Designing a nanobody against a beta-lactamase

Target, a beta-lactamase from Hydrogenimonas (possibly a single domain): MEEKQYTLDEAIELYENEKYEESLKALKQHKKNAEAQYYLGMIYYEGFGVEKDIETAKYWFKRASRQGSLDGEYMLLCCEGNTTSCCKA

Starting nanobody, numbered sequentially along the chain: QVQLVETGGGLVQPGGSLRLSCTASGFFVQFYYMNWVRQAPGKGLEWLSSIRPRTGTTTYADSVKGRFTISRDNAKNTLYLQMNSLQPDDTAVYFCARSPGKKLTGKHAYWGQGTQVTVSS

Backbone model:
Amino acid sequence: MEEKQYTLDEAIELYENEKYEESLKALKQHKKNAEAQYYLGMIYYEGFGVEKDIETAKYWFKRASRQGSLDGEYMLLCCEGNTTSCCKA
Amino acid sequence: QVQLVETGGGLVQPGGSLRLSCTASGFFVQFYYMNWVRQAPGKGLEWLSSIRPRTGTTTYADSVKGRFTISRDNAKNTLYLQMNSLQPDDTAVYFCARSPGKKLTGKHAYWGQGTQVTVSS
């Protein structure tokens, strides 16, 4: 079997087409990219193609936030149970 | 807990306008596909419009293009459908739906209860 290489855009397209197991594999090829880290967080936050895992989601959102991702920061706040977050809205 | 609540339906005369609202809780609307769908009496579901997560790119069914406008207010966590030039065949129950991707079917899609729009003289 040959390992398929994915661009970041392909990984995101897989996510938006709900091909979550393949999207996860593709996103892991871009672990240092803040955009990929955001989508990795979303996969574990929602349980898309994996068992829901809030701690793993927080890990990825925190990494994205540390690289300046506002979307990662918002989702990290949601995971931490902030009462002004979407989880409590 | 994901919840969607549509409001703004009612009776309107032909040629009139209405704005529907969908208030979301349990998630941020900007991070998911948000959709408007309607069901006319005795008919199946008809997709009307979607707004893409994060970028906010909008798409429309041909039947409503130019008359309906989807928008969202991220600060209020609310999705809108502005409906202009309404005609009797726009009479339907209007639903908002969150979907994880471009498809509305599947276990990760969430729907509101719907709001009735009736266009009649």

All structures and effects on binding here are computed predictions, and none has been checked by experiment.

1. Q: What does the replacement Y32N do in the binder's CDR1 loop? A: By the model, the variant is far less likely to bind, so the starting sequence remains the working design. Y32 rests against target M42 and E46 and hydrogen-bonds to E46, while N32 holds no lasting contact. Asparagine is probably too short to stand in for the ring and its hydroxyl, and new contacts from binder F28 and Q30 do not compensate.

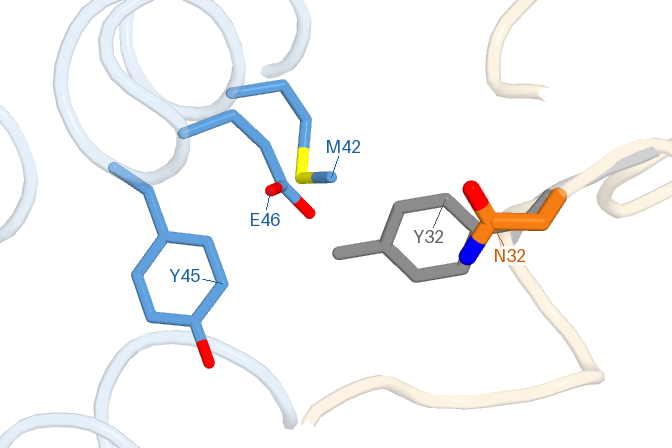
Y32N beside target M42, Y45 and E46, with the old side chain in gray, the new one in orange and target residues in blue. Only one of the repeated predictions is pictured each time, with dashes for its possible hydrogen bonds; the text counts only contacts that most of the models share.

2. Q: What about Y33G in CDR1 with R54I in CDR2? A: Binding becomes less likely in the model, and neither is kept. G33 loses the tyrosine's hydrogen bond and packing with target E16. I54 still lies against target Y38 and D71, but lacks the arginine's salt bridges to E35 and D71 and its hydrogen bond to Y39. The binder also shifts, gaining some contacts but losing salt bridges to target E13 and E46. Either replacement could be responsible.

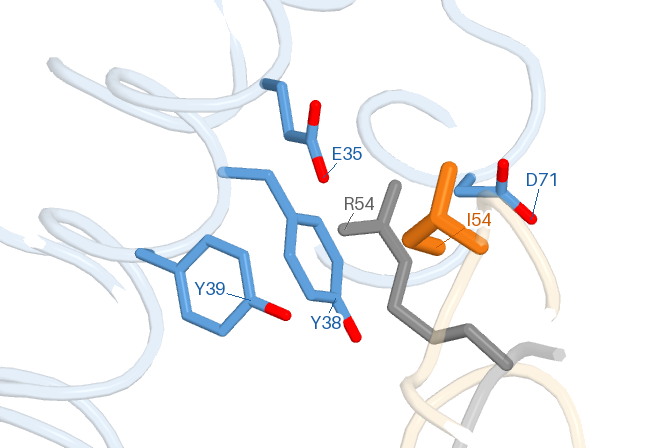
R54I with target E35, Y38, Y39 and D71.

3. Q: How do R52F and R54K fare together in CDR2? A: The model makes this variant much less likely to bind, and it is dropped. In the working design, R52 pairs with target E16, and R54 with target E35 and D71. The variant cannot be placed reliably, so its contacts are unknown. Keeping a positive charge at 54 is not enough here, though the charge lost at 52 may also matter.

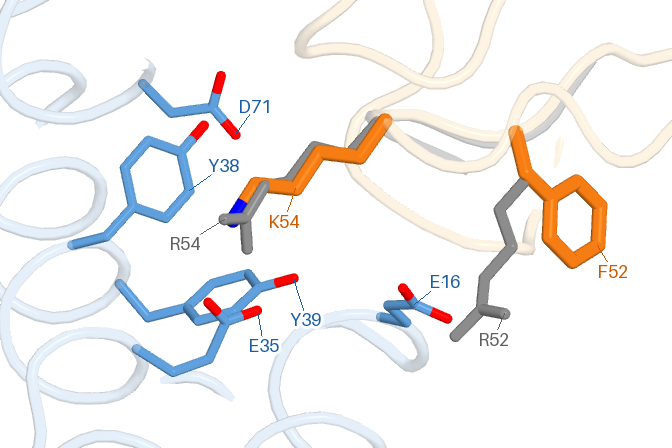
R54K and R52F, overlaid on the earlier design's pose, with target E16, E35, Y38, Y39 and D71.

4. Q: What follows from Y33F in CDR1 and G101E in CDR3? A: The pair is predicted less likely to bind and is set aside. F33 keeps the packing against target E16 but has no hydroxyl for the hydrogen bond. G101 grazes target E16 and E18, whereas E101 finds no stable partner. Binder K102 loses its bonds to target E13 and E16, and binder P100 leaves target F48. The added acid may push CDR3 from this acidic patch, but its effect is not isolated.

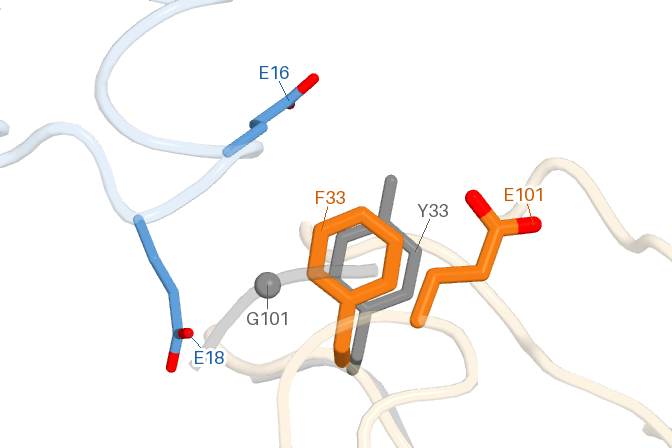
Y33F and G101E with target E16 and E18.

5. Q: And Q30F in CDR1 with R54N in CDR2? A: Predicted binding is far less likely, so the working design stands. Q30 only brushes target Y74, while R54 has two salt bridges that a short, neutral asparagine cannot form. That makes R54N the likelier cause, although there is no dependable pose to inspect.

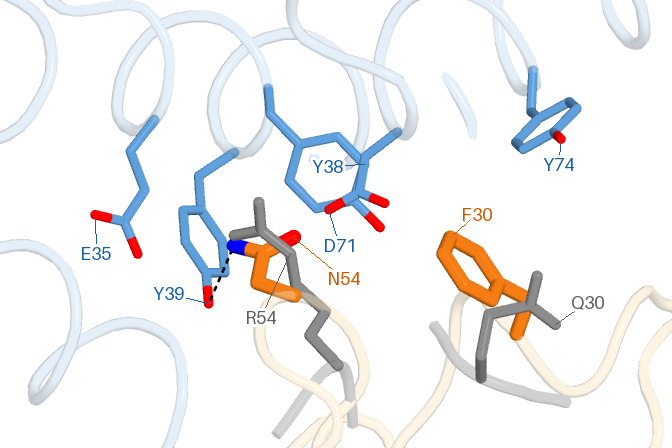
R54N and Q30F with target E35, Y38, Y39, D71 and Y74.

6. Q: What happens with R54G in CDR2 and T105S in CDR3? A: This variant is much less likely to bind, by the model, and is discarded. Its position on the target is uncertain. T105 has no regular contact to lose, whereas glycine removes the whole side chain that links target E35, Y38, Y39 and D71.

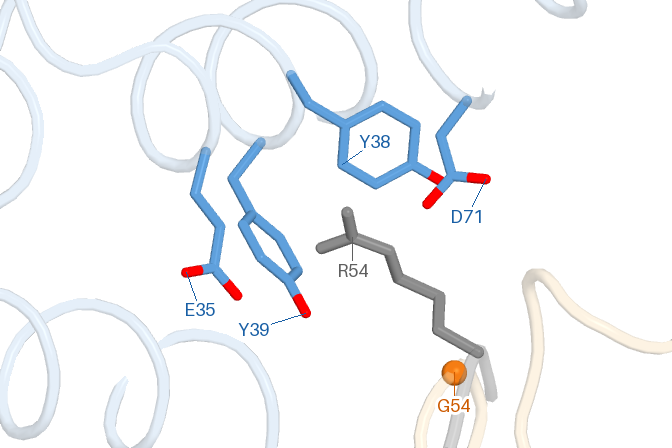
R54G with target E35, Y38, Y39 and D71.

7. Q: What if R54G comes with K103V in CDR3? A: The model again finds binding far less likely, and nothing carries forward. K103 merely skims target E18, and the variant's contacts cannot be read with confidence. Two similar results with different companions point toward the shared R54G.

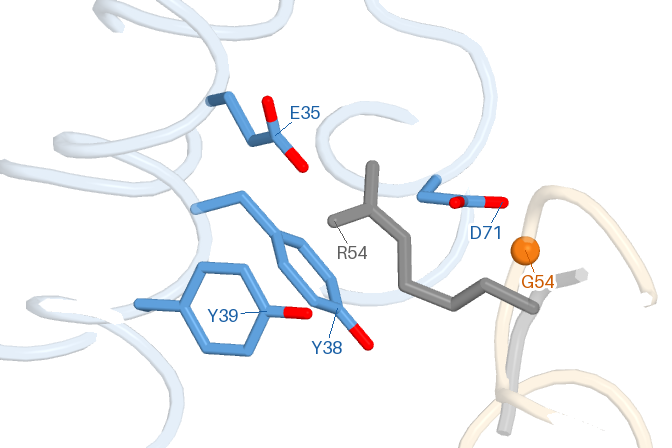
R54G among target E35, Y38, Y39 and D71.

8. Q: How does the binder respond to R54H in CDR2 with P100D in CDR3? A: It becomes much less likely to bind in the model, so both are left behind. No trustworthy pose emerges. Histidine is shorter than arginine and mostly neutral, so it probably serves target E35 and D71 poorly. P100 nestles against target E18, Y20 and F48, where aspartate would bring negative charge to an acid and two aromatic rings.

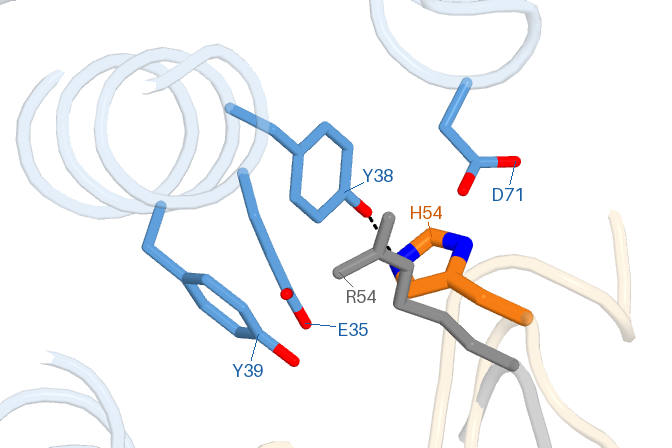
R54H with target E35, Y38, Y39 and D71.

9. Q: What do Q30L in CDR1 and T105S in CDR3 do together? A: The variant is more likely to bind, by the model, and becomes the working design. Position 30 trades a glancing contact with target Y74 for one with D71. S105 hydrogen-bonds to target E18, where T105 has no steady partner, and binder K102 gains packing against target E16. These additions may help, but neither replacement can be credited alone.

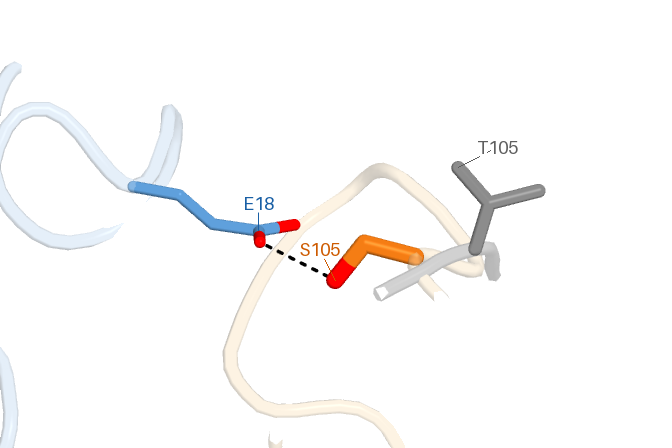
T105S with target E18.

10. Q: What is the effect of A109D alone, in CDR3? A: Modeled binding becomes more likely, and D109 joins the working design. A109 has no persistent contact with the target, and the aspartate comes near target E18, a like charge that would ordinarily repel it. The contacts do not explain this gain.

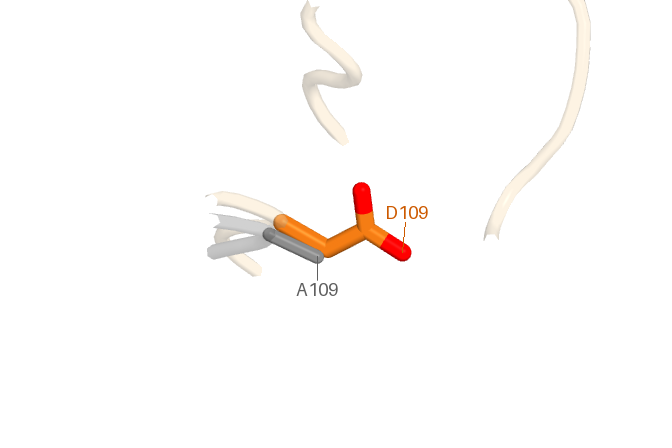
A109D, with no target residue near enough to draw.

11. Q: What does R54Y do by itself in CDR2? A: It leaves the binder far less likely to bind, according to the model, so arginine stays. The variant has no reliable placement, and this time the loss belongs to position 54 alone. Tyrosine can pack and hydrogen-bond but has no positive charge, which suggests that the salt bridges to target E35 and D71, or arginine's flexible reach, matter greatly.

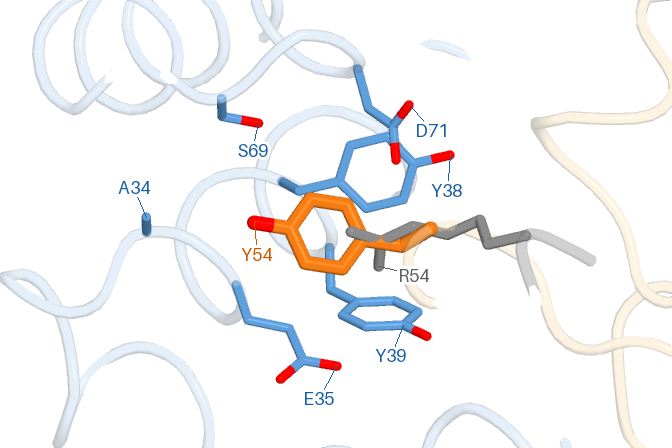
R54Y with target A34, E35, Y38, Y39, S69 and D71.

12. Q: How about R98K with the reversal S105T, both in CDR3? A: The model rates the variant about as likely to bind, and the working design keeps R98 and S105. The salt bridge from R98 to target E46 fades to a faint touch with lysine, and T105 loses the hydrogen bond to target E18. Neither bond seems essential, which cautions against crediting serine for the gain in variant 9.

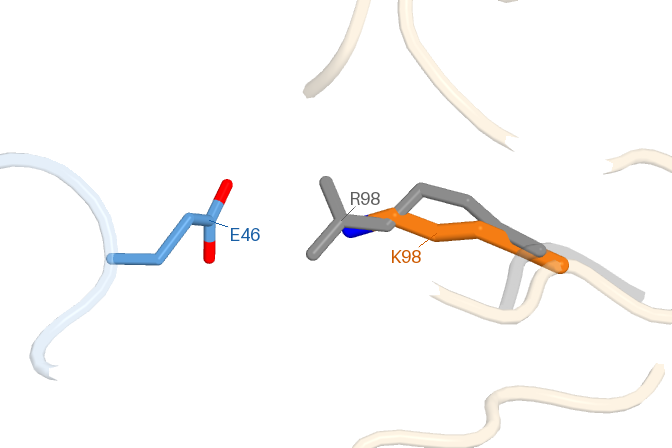
R98K with target E46.

13. Q: What comes of V29I in CDR1 and T55D in CDR2? A: Together they make binding more likely in the model, and both enter the working design. Neither position holds a steady contact with the target before or after. An effect on loop shape is conceivable, but the contacts offer no explanation, and the two contributions cannot be separated.

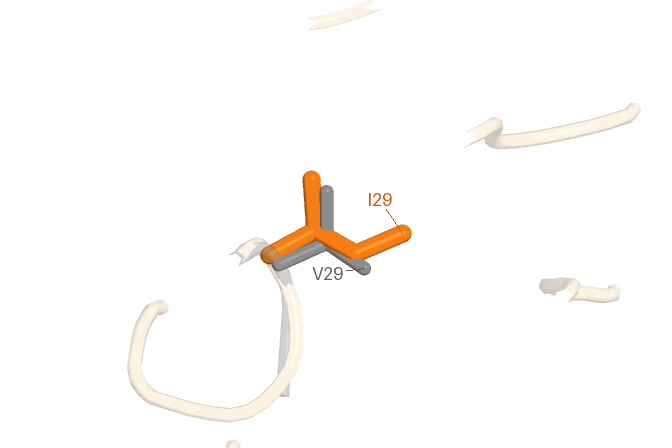
V29I, with no target residue close enough to show.

14. Q: Where do R52N and R54N in CDR2 lead? A: The variant is predicted far less likely to bind and is not adopted. The two arginines form salt bridges with target E16, E35 and D71. Although the new pose is unresolved, asparagine's polarity seems a poor substitute for length and charge at one or both positions.

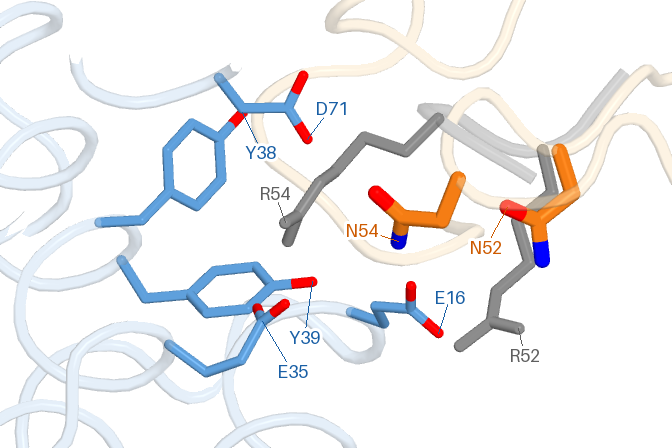
R54N and R52N, overlaid on the earlier design's pose, with target E16, E35, Y38, Y39 and D71.

15. Q: What if R54N is paired with the CDR3 reversal D109A? A: By the model, binding is much less likely, and the working design is unchanged. The variant cannot be positioned with confidence. D109 has no stable target contact in the working design, yet reversing it undoes an earlier gain, which may add to the cost of removing R54's salt bridges.

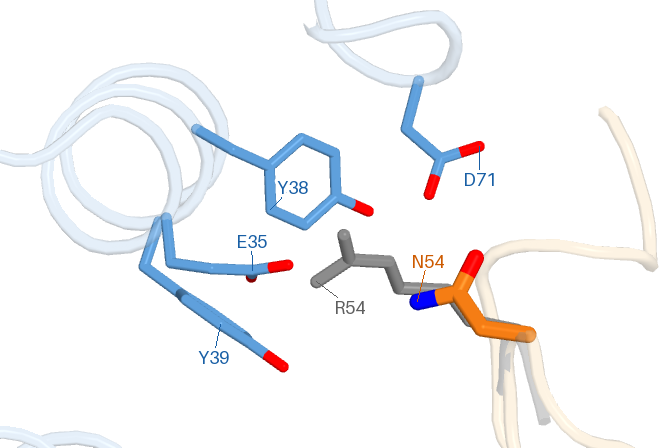
R54N, overlaid on the earlier design's pose, with target E35, Y38, Y39 and D71.

16. Q: How do R54L in CDR2 and H108K in CDR3 fare? A: The model judges the pair far less likely to bind, and neither is retained. K108 preserves the histidine's packing against target F48 and adds hydrogen bonds to the backbone of target E46 and G47. Of the arginine's contacts, L54 keeps only packing against target D71. A hydrophobic side chain among acids probably costs more than the new bonds return.

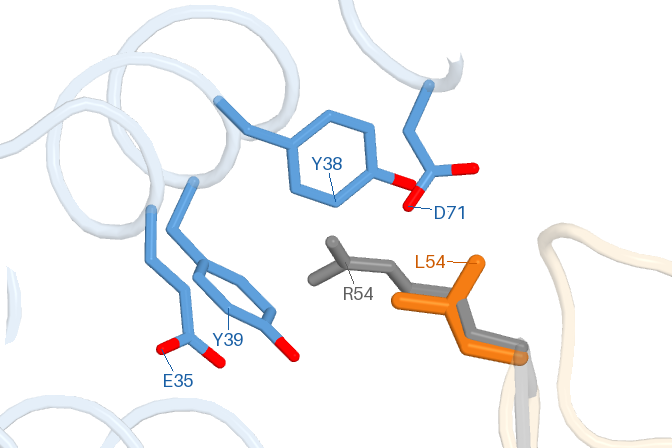
R54L with target E35, Y38, Y39 and D71.

17. Q: What results from F28M in CDR1 with R54Y in CDR2? A: Binding is much less likely in the model, so the working design stays. F28 lies against target C78 and C86, but without a credible pose there is no telling whether methionine does too. R54Y already causes a large loss alone, so this says little about F28M.

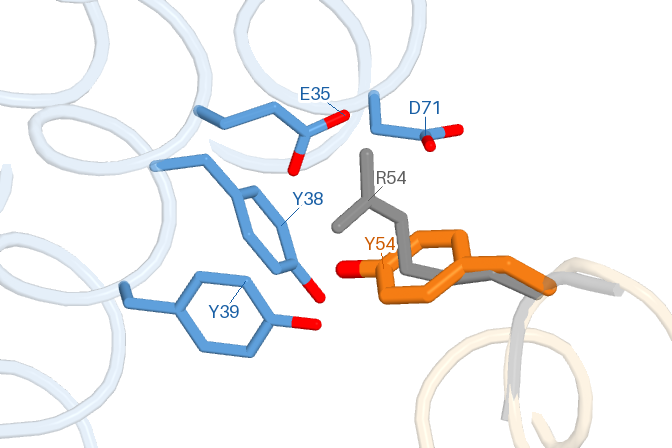
R54Y, overlaid on the earlier design's pose, with target E35, Y38, Y39 and D71.

The best design overall carries V29I, Q30L, T55D, T105S and A109D. By the model, it is far more likely to bind than the start, and its interface is predicted with confidence.

Final nanobody: QVQLVETGGGLVQPGGSLRLSCTASGFFILFYYMNWVRQAPGKGLEWLSSIRPRDGTTTYADSVKGRFTISRDNAKNTLYLQMNSLQPDDTAVYFCARSPGKKLSGKHDYWGQGTQVTVSS

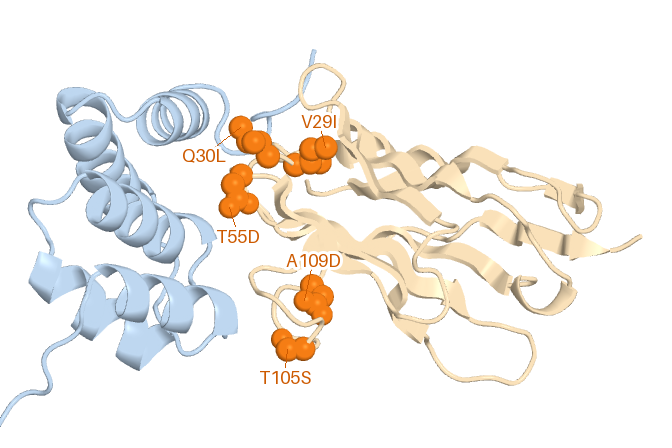
The final complex, with the target pale blue, the binder pale orange and side chains that differ from the start as orange spheres.

The predictions favor a binder that meets this target's acidic helices with long, positive side chains. The clearest case is binder R54, which bridges target E35 and D71 while engaging Y38 and Y39; every variant lacking it is predicted less likely to bind. Binder R52, K102 and R98 pair with target E16, E13 and E46 respectively, though lysine appears tolerable at 98.

Around these charges, the predictions favor rings. Binder Y32 packs and hydrogen-bonds at target E46 beside M42, and binder Y33 does likewise at target E16. Binder F31 covers target Y38, D71, Y74 and M75, binder F28 meets target C78 and C86, and binder P100 and H108 rest against target F48, although no variant isolates these four.

The modeled results argue against replacing R54 or shrinking Y32 and, more tentatively, against removing Y33's hydroxyl or placing acids at binder positions 100 and 101. Acids can be accommodated elsewhere, as at 55 and 109, and all the predicted gains come from positions that begin with little or no contact with the target.